# Mutations in a nanobody against a Thermotogae cytoplasmic protein

The site on this cytoplasmic protein from Thermotogae poses a mixed chemical problem. Its helices and an adjoining strand present aromatic and aliphatic side chains beside charged ones, so a binder must cover a greasy surface without stranding the charges around it. All structures and binding outcomes below were predicted computationally, and none was measured in an assay.

Target sequence: MERVIVTIEASMEGTVDNFLLMRHRDVEYLKEALVTDDFERMMEIVKNLNNEGRCCGFDFIASIGTKLFAAASEKNKLAAEICVDLFSWYMTRIRTEVFGE

Starting nanobody: QVQLVESGGGLVQAGGSLRLSCAASGSIFRYGIFGWYRQAPGKERELVAAIVTERNTSYADSVKGRFTISRDNAKNTVYLQMNSLKPEDTAVYYCNFFEFDLGPGSYDEYDYWGKGTPVTVSS

The predicted pose of the binder on its target:
Amino acid sequence: MERVIVTIEASMEGTVDNFLLMRHRDVEYLKEALVTDDFERMMEIVKNLNNEGRCCGFDFIASIGTKLFAAASEKNKLAAEICVDLFSWYMTRIRTEVFGE
Amino acid sequence: QVQLVESGGGLVQAGGSLRLSCAASGSIFRYGIFGWYRQAPGKERELVAAIVTERNTSYADSVKGRFTISRDNAKNTVYLQMNSLKPEDTAVYYCNFFEFDLGPGSYDEYDYWGKGTPVTVSS
Repeated sequence: MERVIVTIEASMEGTVDNFLLMRHRDVEYLKEALVTDDFERMMEIVKNLNNEGRCCGFDFIASIGTKLFAAASEKNKLAAEICVDLFSWYMTRIRTEVFGE
Repeated sequence: QVQLVESGGGLVQAGGSLRLSCAASGSIFRYGIFGWYRQAPGKERELVAAIVTERNTSYADSVKGRFTISRDNAKNTVYLQMNSLKPEDTAVYYCNFFEFDLGPGSYDEYDYWGKGTPVTVSS
């Protein structure tokens, strides 16, 4: 399995670990929302993800959050499904490495 | 620069089948989403099918069970198998590749489109 490496500062390790734990839960909740066509729930889950992703050094997660929010606001299930699939894929591929080790 | 070339379109009777191919040439990063879109005369272009991996596929409701998207990474080619075709499937079909570069220290997105291949389904 090919990994996507994201390098982080040692001082950020705990913050990034917690951020990623929360994103794993978000993926599961988004999958549930897709089954029930709950577009409002999808928007609620990802509404702050752009800012949070950028702050933690995950620009790709921020981009996914923006795209998913847009798809859900338009009730575009196909686009939302693709965004959730992409988010799920990325979360299975991330590996963090700490500077200076 | 990526170039996408579609082939396999044409005229077919209702109930028939066609297989569209989209060959990608040029430098391709490993990560992206291949999609097939279609545009009927006087209508907006709509997404029909997409594949993120060889196994993660999504389809518009109007084509589920009839169309299958697949990808051959060795050939950088994506296919759309279209079965049980209906006159409503008549459109120009476009290959799309949305590429994301996840290299160290950067993140970029690129959006590539083919020129389209016409499909006509006669009743």

Residues are numbered sequentially along each chain, not by an antibody scheme. Every mutation was in the binder, and each variant was built on and compared with the current lead, initially the starting nanobody.

## Phenylalanine in place of Leu102

No effect on affinity was predicted for Phe102, and the lead was unchanged. In CDR3, leucine had packed against target Val4, Phe60, Trp89 and Tyr90. The ring kept all but Trp89, apparently trading one hydrophobic fit for another, while binder Arg30 and Tyr107 lost contacts elsewhere.

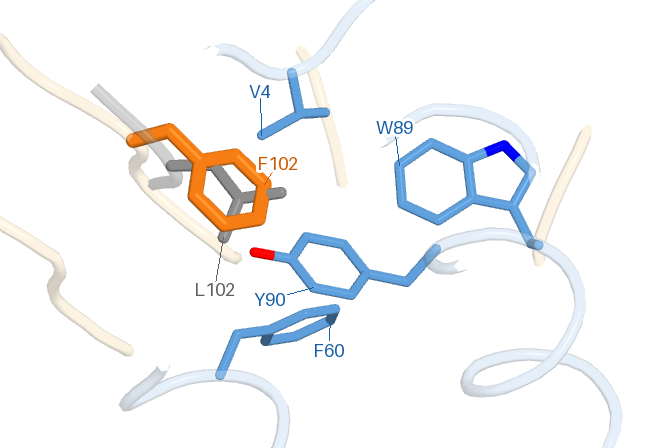
Phenylalanine in place of Leu102 near target Val4, Phe60, Trp89 and Tyr90, with the old side chain gray, the new one orange and target residues blue. Dashes in these pictures mark polar contacts in a single prediction; some don't hold up in repeat predictions, and the text doesn't count them.

## Isoleucine in place of Ala50

Should the binder carry Ile50, its affinity was expected to fall sharply. This CDR2 alanine had rested against target Ile82, and the variant could not be placed reliably on the target. There was probably too little room for a larger, branched side chain.

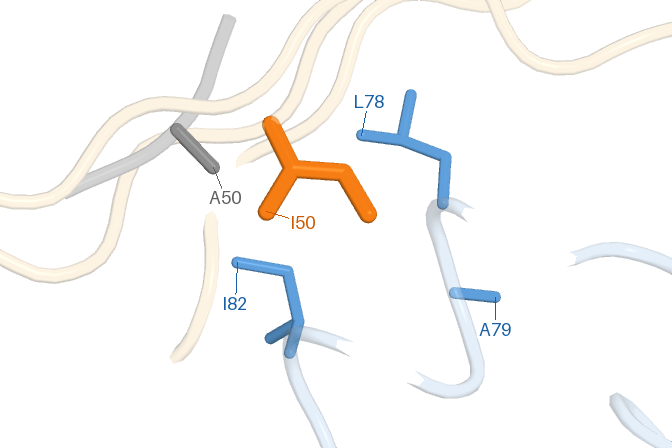
Isoleucine in place of Ala50, with target Leu78, Ala79 and Ile82.

## Methionine in place of Phe100

After the change to Met100, the binder was predicted to bind far more loosely. The CDR3 phenylalanine had lain against target Phe60, Leu86 and Trp89, whereas the variant had no dependable binding mode. A flexible chain, though hydrophobic, may have been a poor substitute for a rigid ring.

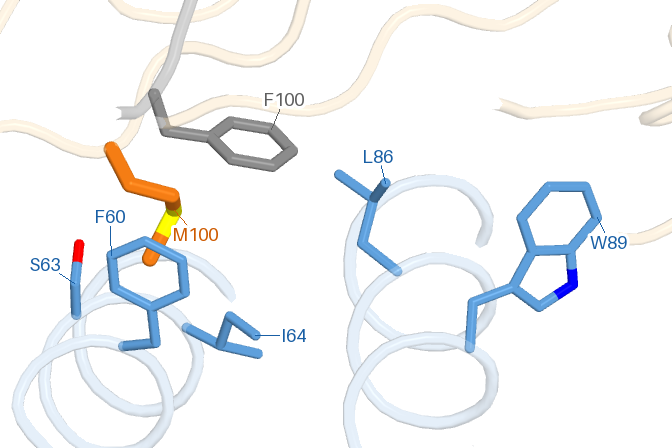
Methionine in place of Phe100, with target Phe60, Leu86 and Trp89.

## Asparagine in place of Glu54

When Asn54 was introduced into CDR2, predicted binding improved, and this variant became the current lead. Neither residue touched the target consistently, and binder Tyr107 lost its hydrogen bond to target Ser63, so contacts did not explain the gain. Removing a negative charge near target Asp85 may have eased repulsion.

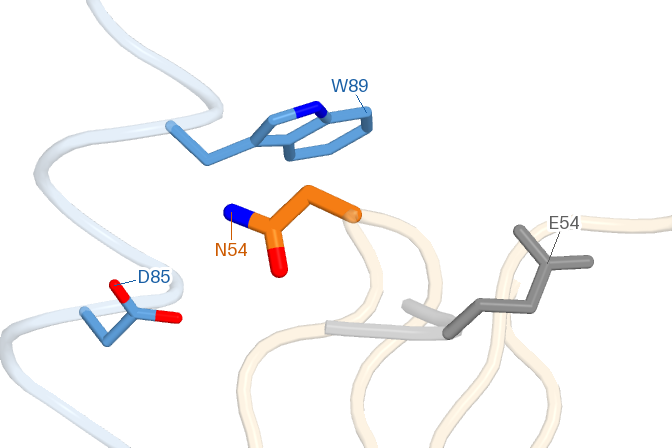
Asparagine in place of Glu54 near target Asp85 and Trp89, with the old binder laid onto the new pose.

## Proline in place of Ile33

With Pro33 in place, the binder was predicted to fall far short of the current lead, and its position on the target was uncertain. The CDR1 isoleucine had only grazed target Ile82 and Leu86. Proline restricts the backbone and lacks an amide hydrogen, so it may have distorted the binding surface.

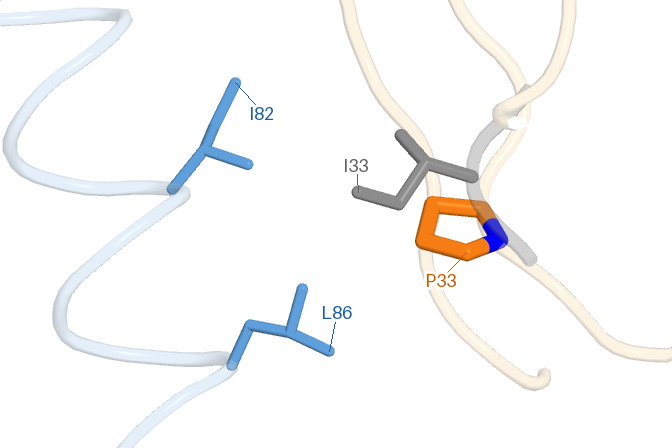
Proline in place of Ile33 near target Ile82 and Leu86, with the variant laid onto the earlier design's pose.

## Leucine in place of Phe98 and phenylalanine in place of Leu102

Modelled binding with Leu98 and Phe102 was better than that of the current lead, and both CDR3 mutations were carried forward. Leu98 gave up the old ring's contact with target Lys67, while Phe102 retained target Val4, Phe60, Trp89 and Tyr90. Elsewhere, binder Val52 reached target Asp85 and binder Tyr107 regained its hydrogen bond, although binder Phe100 and Glu109 lost contacts. Phe102 alone had been neutral in the starting design, but Leu98 was never tested alone, so neither could take the credit.

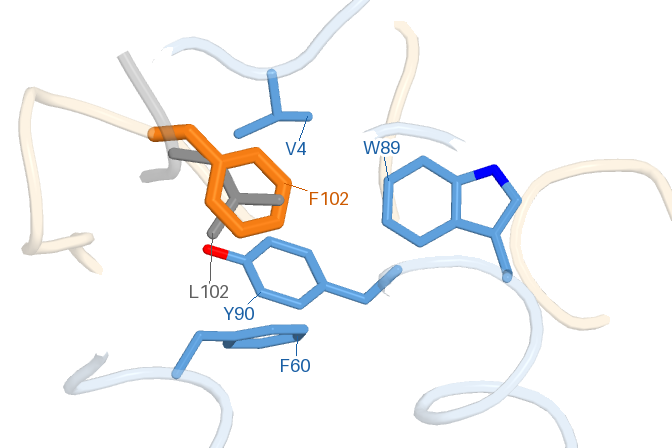
Phenylalanine in place of Leu102, with target Val4, Phe60, Trp89 and Tyr90.

## Tryptophan in place of Phe102

The predicted effect of Trp102 on affinity was detrimental. The indole kept target Val4, Phe60 and Trp89 but lost Tyr90. Binder Ser58 and Tyr107 also lost hydrogen bonds while Glu109 gained one, suggesting that the bulkier ring shifted the fit.

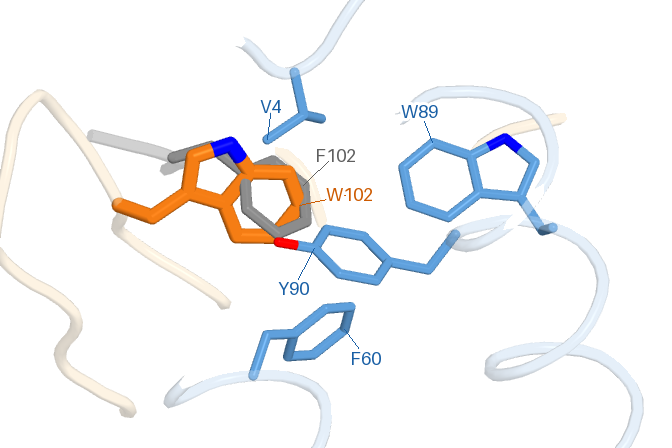
Tryptophan in place of Phe102, with target Val4, Phe60, Trp89 and Tyr90.

## Isoleucine in place of Ser58 and arginine in place of Tyr107

Should the binder carry Ile58 and Arg107, its affinity was expected to drop steeply, and no trustworthy complex emerged. Ser58 in CDR2 had hydrogen-bonded to target Glu81, which isoleucine's side chain cannot do. Tyr107 in CDR3 had covered target Asp59, Phe60 and Ser63, a surface that may suit a ring better than a flexible cation. Either mutation could have been responsible.

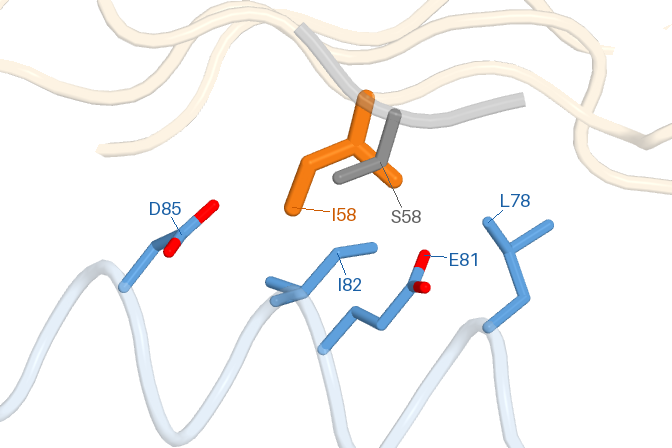
Isoleucine in place of Ser58, with target Leu78, Glu81, Ile82 and Asp85.

## Lysine in place of Arg30

After the change to Lys30, the binder was predicted to bind as before. This CDR1 arginine had formed a salt bridge with target Glu2 in the starting design but had no persistent contact in the current lead. Lysine likewise had none and preserved the charge.

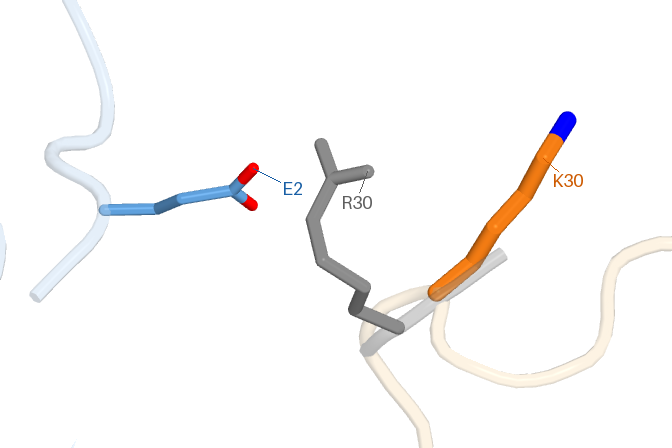
Lysine in place of Arg30, with target Glu2.

## Arginine in place of Ser58

When Arg58 was introduced, computed binding improved, giving a new lead. Serine had hydrogen-bonded to target Glu81. Arginine lay along target Glu81 and Ile82 and formed salt bridges with Glu81 and Asp85. Its reach and positive charge plausibly suited this acidic helix face, outweighing the loss of binder Asn56's hydrogen bond to Asp85.

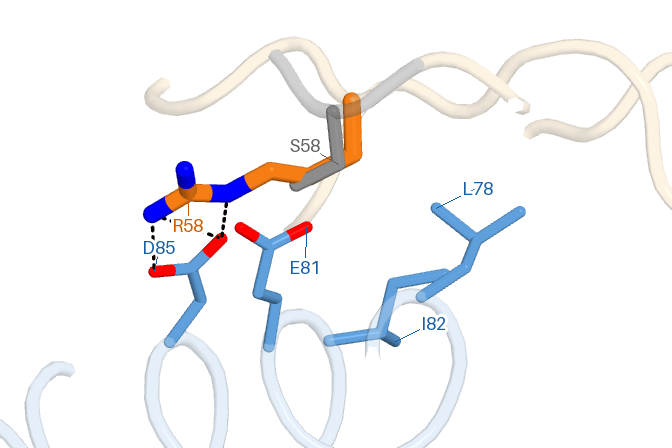
Arginine in place of Ser58, with target Glu81, Ile82 and Asp85.

## Arginine in place of Gly103

With Arg103 in place, the binder appeared to match the current lead in predicted affinity and was not retained. The CDR3 glycine had just brushed target Ile5. Arginine found no lasting partner and probably faced solvent.

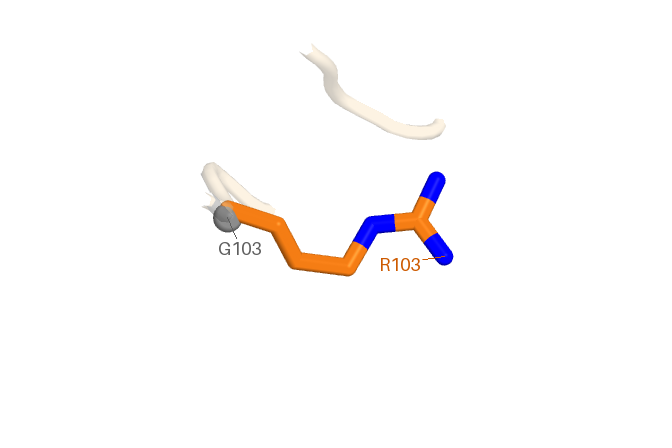
Arginine in place of Gly103, with no target residue close enough to be drawn.

## Asparagine in place of Tyr31 and lysine in place of Arg55

Predicted binding with Asn31 and Lys55 was on par with that of the current lead, which stood. In CDR1, Asn31 kept tyrosine's contact with target Trp89 but lost its hydrogen bond to target Glu2. In CDR2, Lys55 lost arginine's packing on Trp89. The lost contacts therefore seemed dispensable.

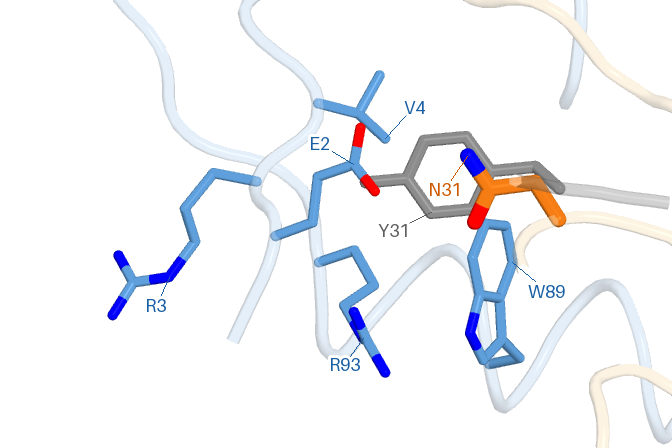
Asparagine in place of Tyr31, with target Glu2, Val4 and Trp89.

## Arginine in place of Tyr31 and tyrosine in place of Arg58

No net effect on affinity was expected from Arg31 with Tyr58, and neither was kept. Arg31 stayed on target Trp89, formed a salt bridge with target Glu2 and hydrogen-bonded to the backbone of target Arg3. Tyr58 covered target Glu81, Ile82 and Asp85, exchanging the salt bridges for a hydrogen bond to Asp85. Gains may have offset losses, or both positions may simply have tolerated the change.

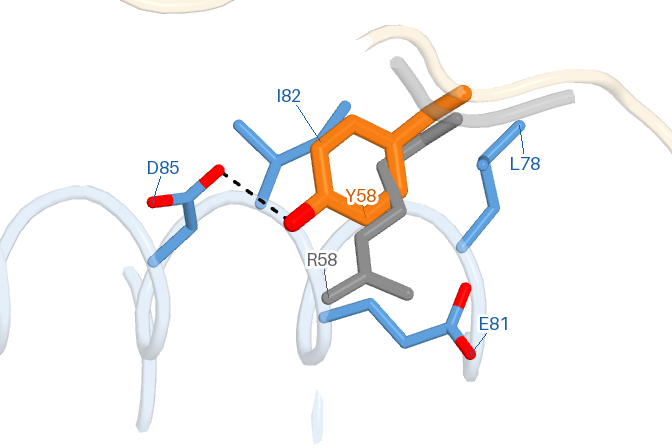
Tyrosine in place of Arg58, with target Glu81, Ile82 and Asp85.

## Tyrosine in place of Thr53 and asparagine in place of Tyr107

Should the binder carry Tyr53 and Asn107, a large fall in affinity was predicted. Tyr53 in CDR2 packed on target Trp89, as threonine had. Asn107 kept target Asp59 but lost Phe60 and Ser63. Removal of the ring at 107 was a plausible cause, although crowding by Tyr53 could not be excluded.

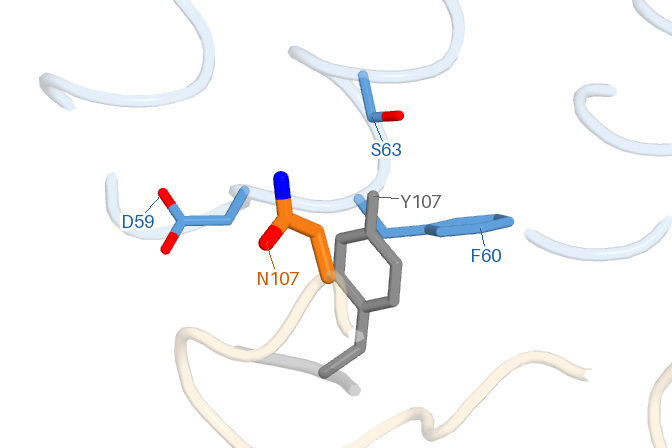
Asparagine in place of Tyr107, with target Asp59, Phe60 and Ser63.

## Valine in place of Arg58

After the change to Val58, the binder was expected to bind more loosely. Valine packed against target Leu78 and Ile82 but had no polar group for target Glu81 or Asp85. Hydrophobic contact alone apparently could not replace the salt bridges.

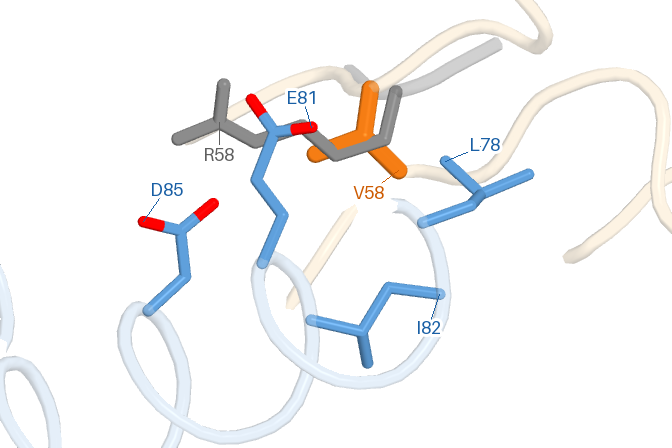
Valine in place of Arg58, with target Leu78, Glu81, Ile82 and Asp85.

## Asparagine in place of Thr53

When Asn53 was introduced, modelled binding held steady, and the lead remained. Asparagine leaned on target Trp89 just as threonine had, suggesting that either small polar side chain sufficed.

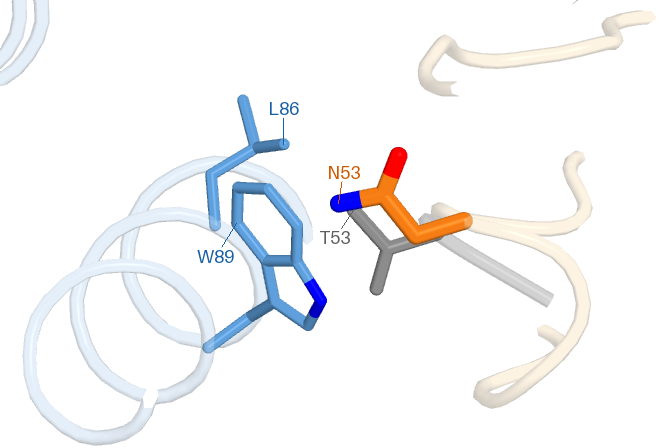
Asparagine in place of Thr53, with target Leu86 and Trp89.

## Valine in place of Tyr31 and phenylalanine in place of Tyr107

With Val31 and Phe107 in place, the binder was predicted to outbind the current lead, and it became the new one. Val31 kept target Trp89, and Phe107 kept target Asp59, Phe60 and Ser63. The tyrosines' hydrogen bonds to target Glu2 and Ser63 were lost. Nonpolar side chains may have been cheaper to bury, but the contacts did not explain the gain, and neither mutation was isolated.

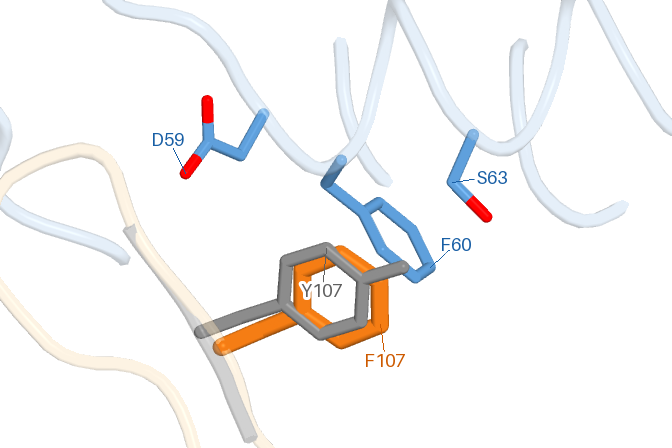
Phenylalanine in place of Tyr107, with target Asp59, Phe60 and Ser63.

## Tyrosine in place of Phe102

Computed binding with Tyr102 was worse than that of the current lead. Tyrosine gained a hydrogen bond to target Glu2 but, like tryptophan, lost target Tyr90. The backbone hydrogen bond between binder Gly105 and target Asp59 also disappeared. Accommodating the hydroxyl may have displaced the ring and its loop.

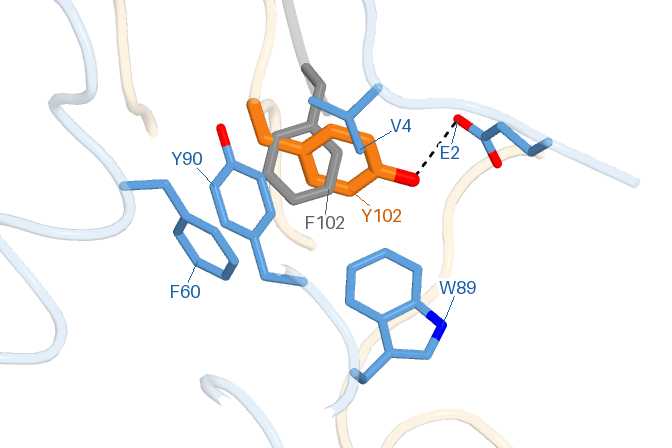
Tyrosine in place of Phe102, with target Glu2, Val4, Phe60, Trp89 and Tyr90.

## Glutamate in place of Gly105

No effect on affinity was predicted for Glu105 in CDR3, and the lead was unchanged. Glutamate only skimmed target Gly57 and Asp59, and glycine's backbone hydrogen bond to Asp59 was lost. A new hydrogen bond from binder Ser106 to Asp59 may have compensated.

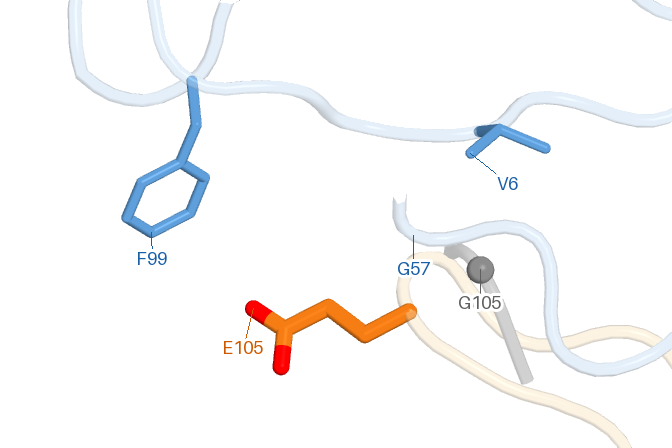
Glutamate in place of Gly105, with target Val6, Gly57 and Phe99.

## The final design

The best design overall carried Val31, Asn54, Arg58, Leu98, Phe102 and Phe107. It was predicted to bind far better than the starting nanobody, and its interface was modelled with confidence.

Final sequence: QVQLVESGGGLVQAGGSLRLSCAASGSIFRVGIFGWYRQAPGKERELVAAIVTNRNTRYADSVKGRFTISRDNAKNTVYLQMNSLKPEDTAVYYCNFLEFDFGPGSFDEYDYWGKGTPVTVSS

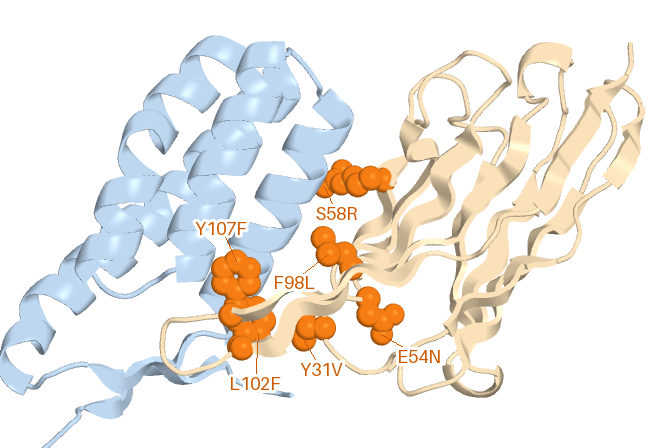
The whole final complex, with the target pale blue, the binder pale orange and side chains that differ from the start as orange spheres.

## What this target wants from a binder

The predictions favored a hydrophobic CDR3 gathered around target Phe60. Binder position 100 did better with phenylalanine, against target Phe60 and Leu86, than with methionine. Position 102 accepted phenylalanine or leucine, both reaching target Tyr90, whereas tryptophan and tyrosine were disfavored. Position 107 appeared to need an aromatic ring over target Asp59, Phe60 and Ser63 but not a hydroxyl, although it was only changed alongside other positions.

Beside target Glu81 and Asp85, the predictions favored arginine at binder position 58 over serine or valine, with tyrosine a possible alternative. They also preferred neutral asparagine to glutamate at 54. Binder Leu47 and Val52 added packing along the same helix, and binder Glu109 paired with target Lys67, but these positions were never varied.

Binder positions 30, 31, 55, 103 and 105 tolerated the changes tried, as did 53 with asparagine, and extra polar contacts to target Glu2 brought no evident predicted benefit. Besides the loss of Phe100, the clearest single changes to avoid were a bulky branched residue at 50, where alanine met target Ile82, and proline at 33.